Changing a nanobody against 6-carboxy-5,6,7,8-tetrahydropterin synthase

The surface this nanobody covered in its model was one face of a helix, with neighbouring strand and loop residues, on 6-carboxy-5,6,7,8-tetrahydropterin synthase from Eubacteriales. It offered exposed aromatic side chains bordered by charged ones. All structures and binding outcomes here were predicted, with no experimental measurements behind them.

Target sequence: MKCYKIKYRLGITHSVDNNEKHKHNHILEGEIFAKPSDDDFVEFSDMENMVNETLEEYKNKYLNDLEEFNGDANIENVGEVFWKKLFRVFEKNGWALIRLEIGENPLRIYSVSTEEIRM

Starting nanobody: QVQLVESGGGLVQPGRSLRLSCAASGYDGTIFLMAWYRQAPGKQRELVASILKRGLTVYADSVKGRFTISRDNGKNTVYLQMNSLKPEDTAVYYCNVGIYKYWGQGTQVTVSS

Structure prediction before any mutation:
């Protein structure tokens, strides 16, 4: 089974307590694992384009104000919102989203996966 | 050998409801991702909804707010509650397990006046 991985970065602002006076900037970093449903020619640029175009609307935004976050911009909820959007986008383009990882730093990573993560 | 048994399809009038079920057997352990796809005549199969073991759901835009996916982890069974059905929902609905790996035979849903 072919599986492709890319890394992504996205600048955002958020506040953990939903208080705009406590907002701060972050560069979110993560990884996306996906596979095409067809083994024809695929390129990393196709996958990168899907991710970048989908996440562009969040770039440099105060996430707490966006309806899909419902005032909750902690990393877990951000990851689940991204999962929902990317899952649909990948499916529409003939790809299966396998795993999404997201973190504010490399030591604390939230992960959503379609398969059991073995520790 | 993994088997997927779908049920609950049928012919209904617009605005009515149907509930689909898919029971998976022969799978070792609890299935992590369960999904419903549909295929209308002359169209490609498309995602309707998916659900992870821990309850995280994804819906196609065309069904969001009308359809609800749910699961019983103990039975490896996934459900699709389809409310406010429209003629555009007419399709064969397929249960999927294991990222395109296991498919049911499909159940016909026809919405017609």

Residues are numbered sequentially along each chain, not by an antibody scheme. The target helix presented Trp83 and Phe87 among Glu80, Lys84, Arg88 and Glu91, and a nearby loop supplied Thr114, Glu115 and Glu116. The binder's CDR2 lay along the helix, CDR1 met the loop, and CDR3 reached Ala96 and Thr114. Each variant was made from, and compared with, the best design so far, called the parent.

1. With I99A present, the binder's hold on the target was predicted to tighten. In CDR3, Ile99 had packed against the target's Ile98 and Thr114, whereas alanine only grazed those two and Lys35. The thinner contacts did not explain the gain, though isoleucine's branched shape may have fitted awkwardly. This variant became the parent.

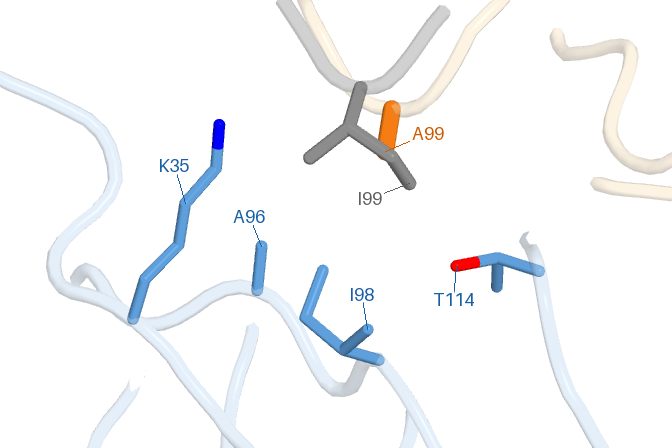
I99A beside the target's Lys35, Ala96, Ile98 and Thr114, with the old side chain gray, the new one orange and target residues blue. Dashes in these pictures mark polar contacts in a single prediction; some don't hold up in repeat predictions, and the text doesn't count them.

2. According to the model, F32R+T57Y+V58E+Y100S likely weakened binding severely, and no reliable pose emerged. The binder's Phe32 had rested on the target's Thr114 to Glu116, Val58 on Lys84, Phe87 and Arg88, and Tyr100 on Ser37, Glu91 and Ala96, while Thr57 had only brushed Lys84. Three packing residues became charged or small together, so none could be blamed alone.

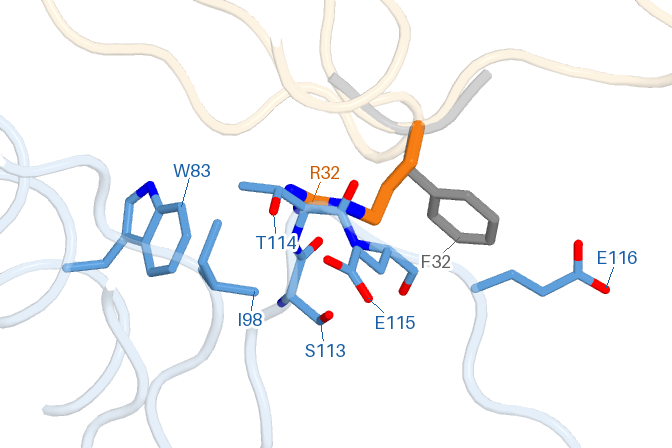
F32R, laid onto the parent's pose, near the target's Thr114, Glu115 and Glu116.

3. Relative to the parent, S50T made the nanobody a poorer predicted binder. Serine and threonine at this CDR2 position both packed against the target's Phe87, so the contacts left the loss unexplained. There may have been little room for an extra methyl group.

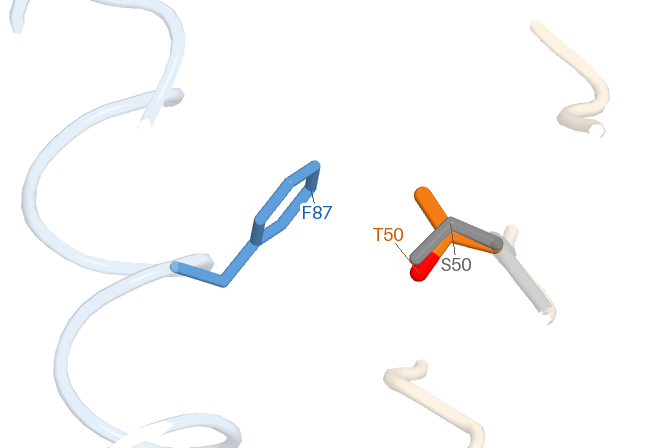
S50T next to the target's Phe87.

4. The set F32Y+R54L+L56E+Y100F fell far below the parent in the prediction and had no dependable pose. In CDR2, Arg54 had formed a salt bridge with the target's Glu80 and a hydrogen bond to Tyr110, neither of which a leucine side chain can make. Glutamate at 56 put a negative charge where leucine had packed beside Glu80, and phenylalanine at 100 lacked tyrosine's hydroxyl. Any of these, or the hydroxyl added at 32, could have contributed.

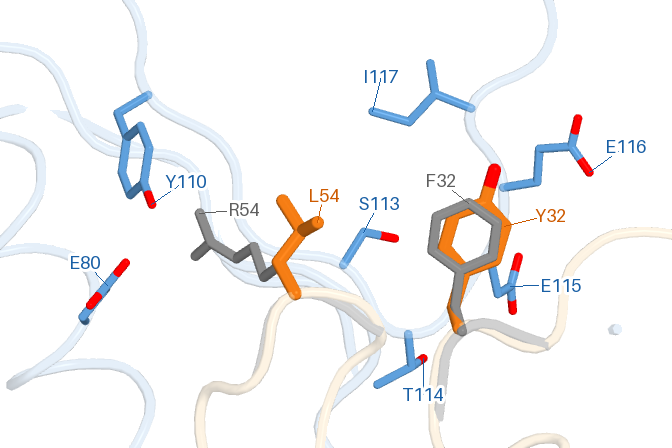
F32Y and R54L, placed on the parent's pose, with the target's Glu80, Tyr110 and Thr114 to Glu116.

5. With Y59L in place, the binder's grip was expected to stay about the same. Tyr59 in CDR2 had hardly met the target's Arg88, and Leu59 hydrogen-bonded to it through the backbone. Such a bond needs no particular side chain, which may be why the swap mattered little. The parent was kept.

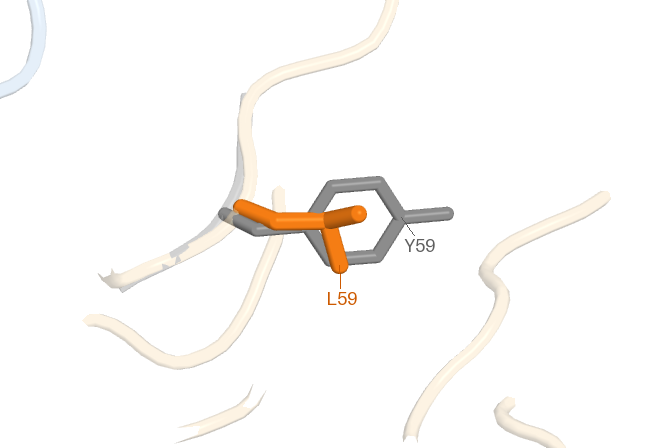
Y59L, with no target residue close enough to be drawn.

6. The model indicated that S50L+L52D+R54Y+L56I likely cut binding sharply, and it could not place the binder with confidence. All four CDR2 residues had touched the target: Ser50 at Phe87, Leu52 and Leu56 at Trp83, and Arg54 at Glu80. A charged aspartate against tryptophan and the loss of the salt bridge were plausible costs, but were not separated from the other changes.

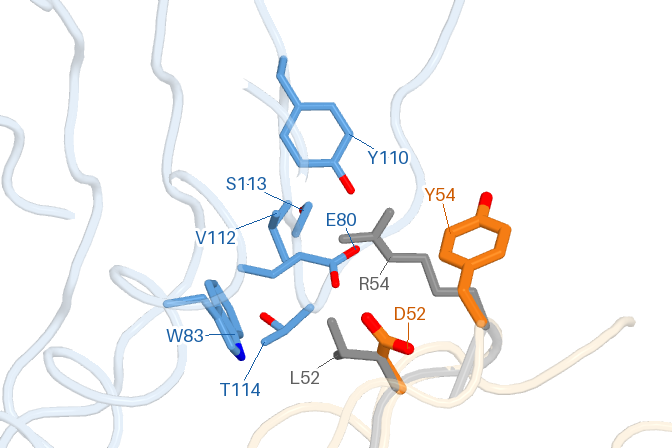
R54Y and L52D, overlaid on the parent's pose, near the target's Glu80, Trp83, Tyr110 and Thr114.

7. Compared with the parent, T30I+F32Q+K53I+V58T gave a much poorer predicted binder, with no settled pose. The binder's Thr30 had only skimmed the target's Glu116, and Lys53 had no consistent contact. The likelier causes were therefore the more polar side chains at 32 and 58, which replaced nonpolar ones lying on the target's loop and helix.

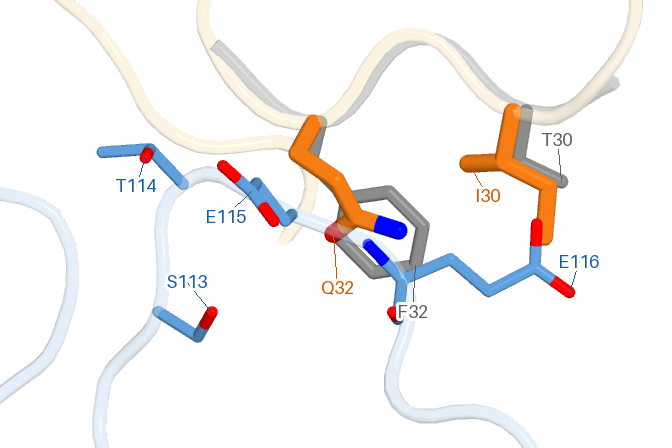
F32Q and T30I, laid onto the parent's pose, beside the target's Ser113 to Glu116.

8. The single change L52W left the parent far ahead in the prediction, and no trustworthy pose was found. The binder's Leu52 had fitted against the target's Trp83 and Thr114. Tryptophan is also hydrophobic, but its rigid double ring was probably too large for that space.

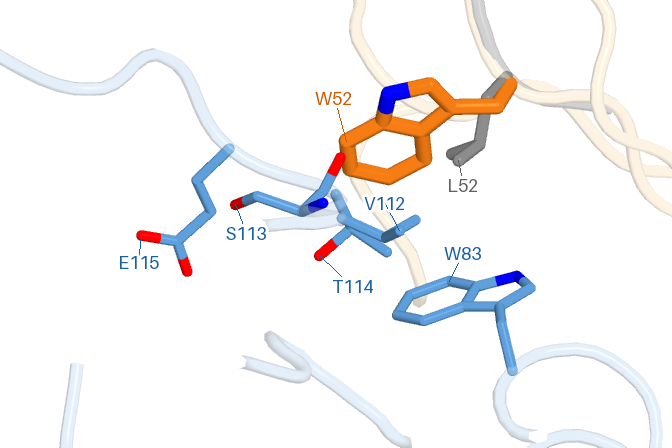
L52W, set on the parent's pose, with the target's Trp83 and Val112 to Glu115.

9. With V58W present, the hold was predicted to loosen greatly, and the binder's placement became uncertain. Its Val58 had nestled among Lys84, Phe87 and Arg88 on the target helix. A compact side chain suits such a close approach, and tryptophan likely held the two surfaces apart.

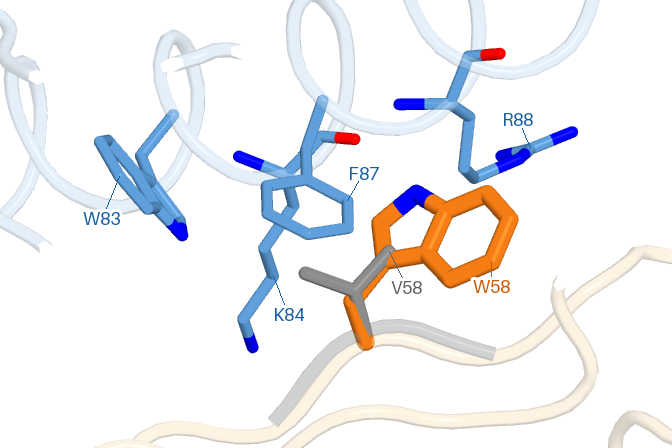
V58W, overlaid on the parent's pose, against the target's Trp83, Lys84, Phe87 and Arg88.

10. Going by the model, L56G likely reduced binding drastically, leaving no credible pose. The binder's Leu56 had covered the target's Glu80, Trp83 and Lys84. Glycine offered no side chain for that packing, and may also have made CDR2 more flexible.

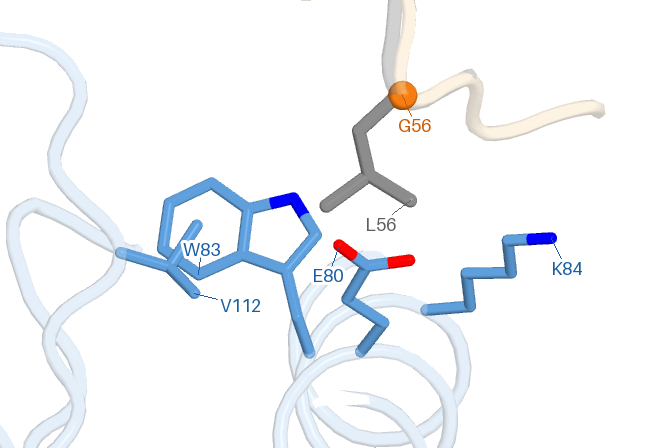
L56G, placed on the parent's pose, near the target's Glu80, Trp83, Lys84 and Val112.

11. Measured against the parent by prediction, L56A made a far poorer binder, again without a reliable pose. Alanine lacks glycine's unusual flexibility, so the common cause was probably the missing bulk. A methyl group seemed too short to replace leucine against the target's Trp83.

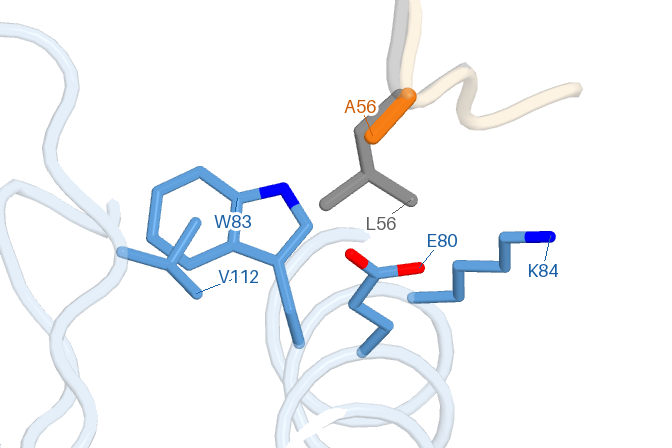
L56A, laid onto the parent's pose, near the target's Glu80, Trp83, Lys84 and Val112.

12. The combination L52T+V58N+Y59H+Y100R was predicted to trail the parent by a wide margin, and no pose was convincing. Polar side chains replaced the binder's Leu52 and Val58, which had lain on the target's Trp83 and Phe87. Arginine at 100 could in principle pair with the target's Glu91, but it gave up the ring that had packed there. The individual effects remained unknown.

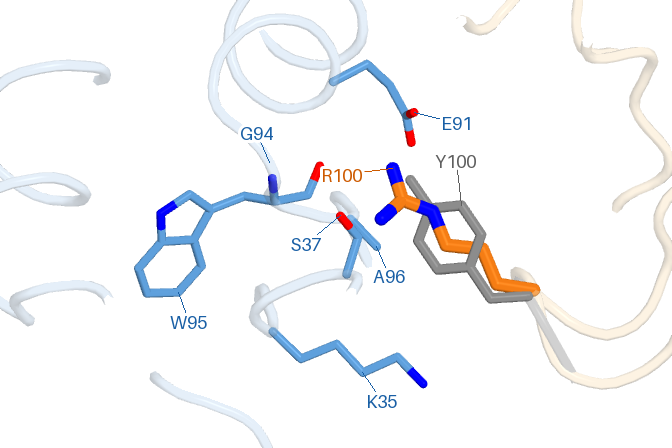
Y100R, set on the parent's pose, among the target's Lys35, Ser37, Glu91 and Ala96.

13. With L52F+L56F+V58P+Y100I in place, the grip was expected to slacken greatly, and the model found no firm pose. All four new side chains were nonpolar, so hydrophobicity alone was not enough. Two rings may have crowded the target's Trp83, proline may have distorted the CDR2 backbone, and isoleucine could not replace the side-chain hydrogen bonding of tyrosine at the target's Glu91.

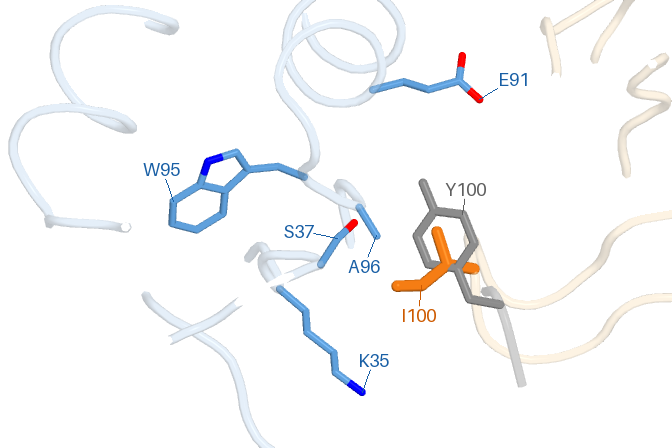
Y100I near the target's Lys35, Ser37, Glu91 and Ala96.

14. The model suggested that L56K likely diminished binding. Lysine might have paired with the target's Glu80, but the binder took a different pose, in which Lys56 formed a salt bridge with the target's Asp39. That bridge apparently did not make up for losing leucine's packing on Glu80, Trp83 and Lys84.

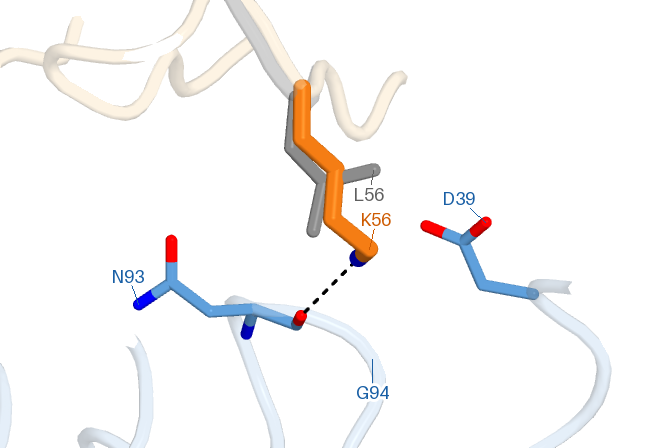
L56K, with the parent laid onto the new pose, near the target's Asp39, Asn93 and Gly94.

15. Relative to the parent, L33F made the nanobody a better predicted binder. In the parent's CDR1, Leu33 had packed only on the target's Thr114, while phenylalanine reached both Thr114 and Phe87. The binder's Ala99 also settled against Thr114. The larger ring probably filled space between the target's helix and loop, and this variant became the parent.

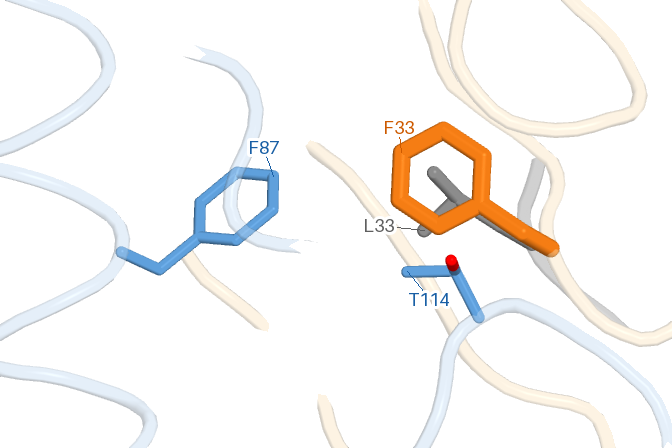
L33F with the target's Phe87 and Thr114.

16. The set D28T+K53N+G98E+A99L outperformed the parent in the prediction and was carried forward. Binder positions 28, 53 and 98 had no lasting target contact before or after. Ala99 had packed only on the target's Thr114, and Leu99 added Phe87 and Ala96, although the binder's Ser50 lost contact with Phe87 and Leu52 with Trp83. Leucine, which branches farther from the backbone than the original isoleucine, was a plausible source of the gain, but it was never tested alone.

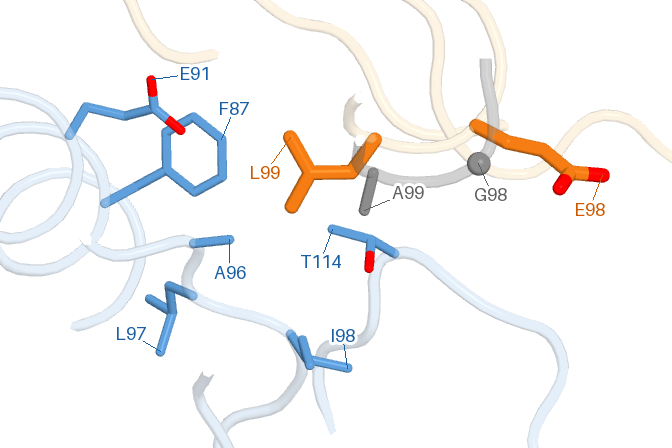
A99L and G98E near the target's Phe87, Glu91, Ala96 and Thr114.

17. With F32E+L56E+T57S+Y100N present, the hold was predicted to weaken greatly, and no pose could be trusted. Glutamates replaced the binder's Phe32, which had lain on the target's Glu115 and Glu116, and Leu56, which had lain beside Glu80, inviting repulsion at both places. Asparagine also removed the ring at 100, while position 57 had only a glancing contact to lose. The parent was retained.

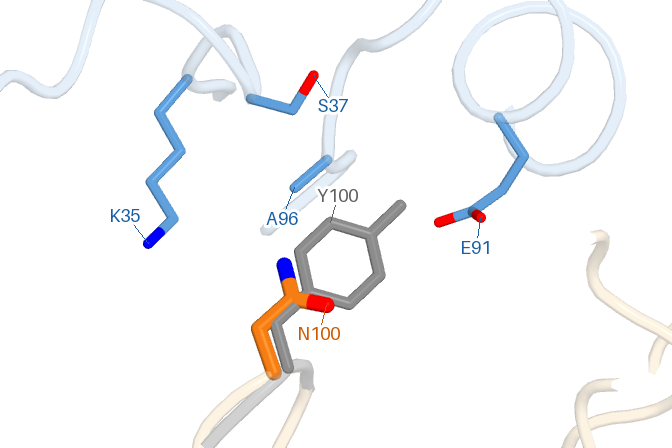
Y100N, overlaid on the parent's pose, with the target's Lys35, Ser37, Glu91 and Ala96.

The best design overall was variant 16, which differed from the start by D28T+L33F+K53N+G98E+I99L. It was predicted to bind far better than the starting nanobody, with moderate confidence in the modelled interface.

Final nanobody: QVQLVESGGGLVQPGRSLRLSCAASGYTGTIFFMAWYRQAPGKQRELVASILNRGLTVYADSVKGRFTISRDNGKNTVYLQMNSLKPEDTAVYYCNVELYKYWGQGTQVTVSS

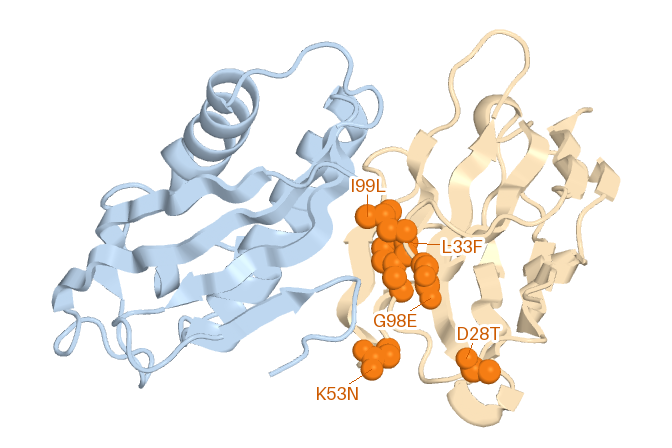
The whole final complex, with the target pale blue, the binder pale orange and side chains that differ from the start as orange spheres.

The predictions favored well-fitted nonpolar cover over the target's Trp83, Phe87 and Thr114. On the binder, that meant an aromatic ring at 33, leucine at 52 and 56, compact valine at 58, and serine over threonine at 50. Leucine at 99 also suited this patch, though its evidence came from a combined variant.

Around this core, the best model kept the binder's Phe32 on the target's Glu115 and Glu116, its Tyr37 and Tyr100 hydrogen-bonded to Glu91, and its Asp61 paired with Arg88 and Lys92. None of these was changed alone, so their individual worth remained uncertain. The predictions argued against tryptophan at 52 or 58, against a tiny or charged side chain at 56, and against replacing several packing residues at once.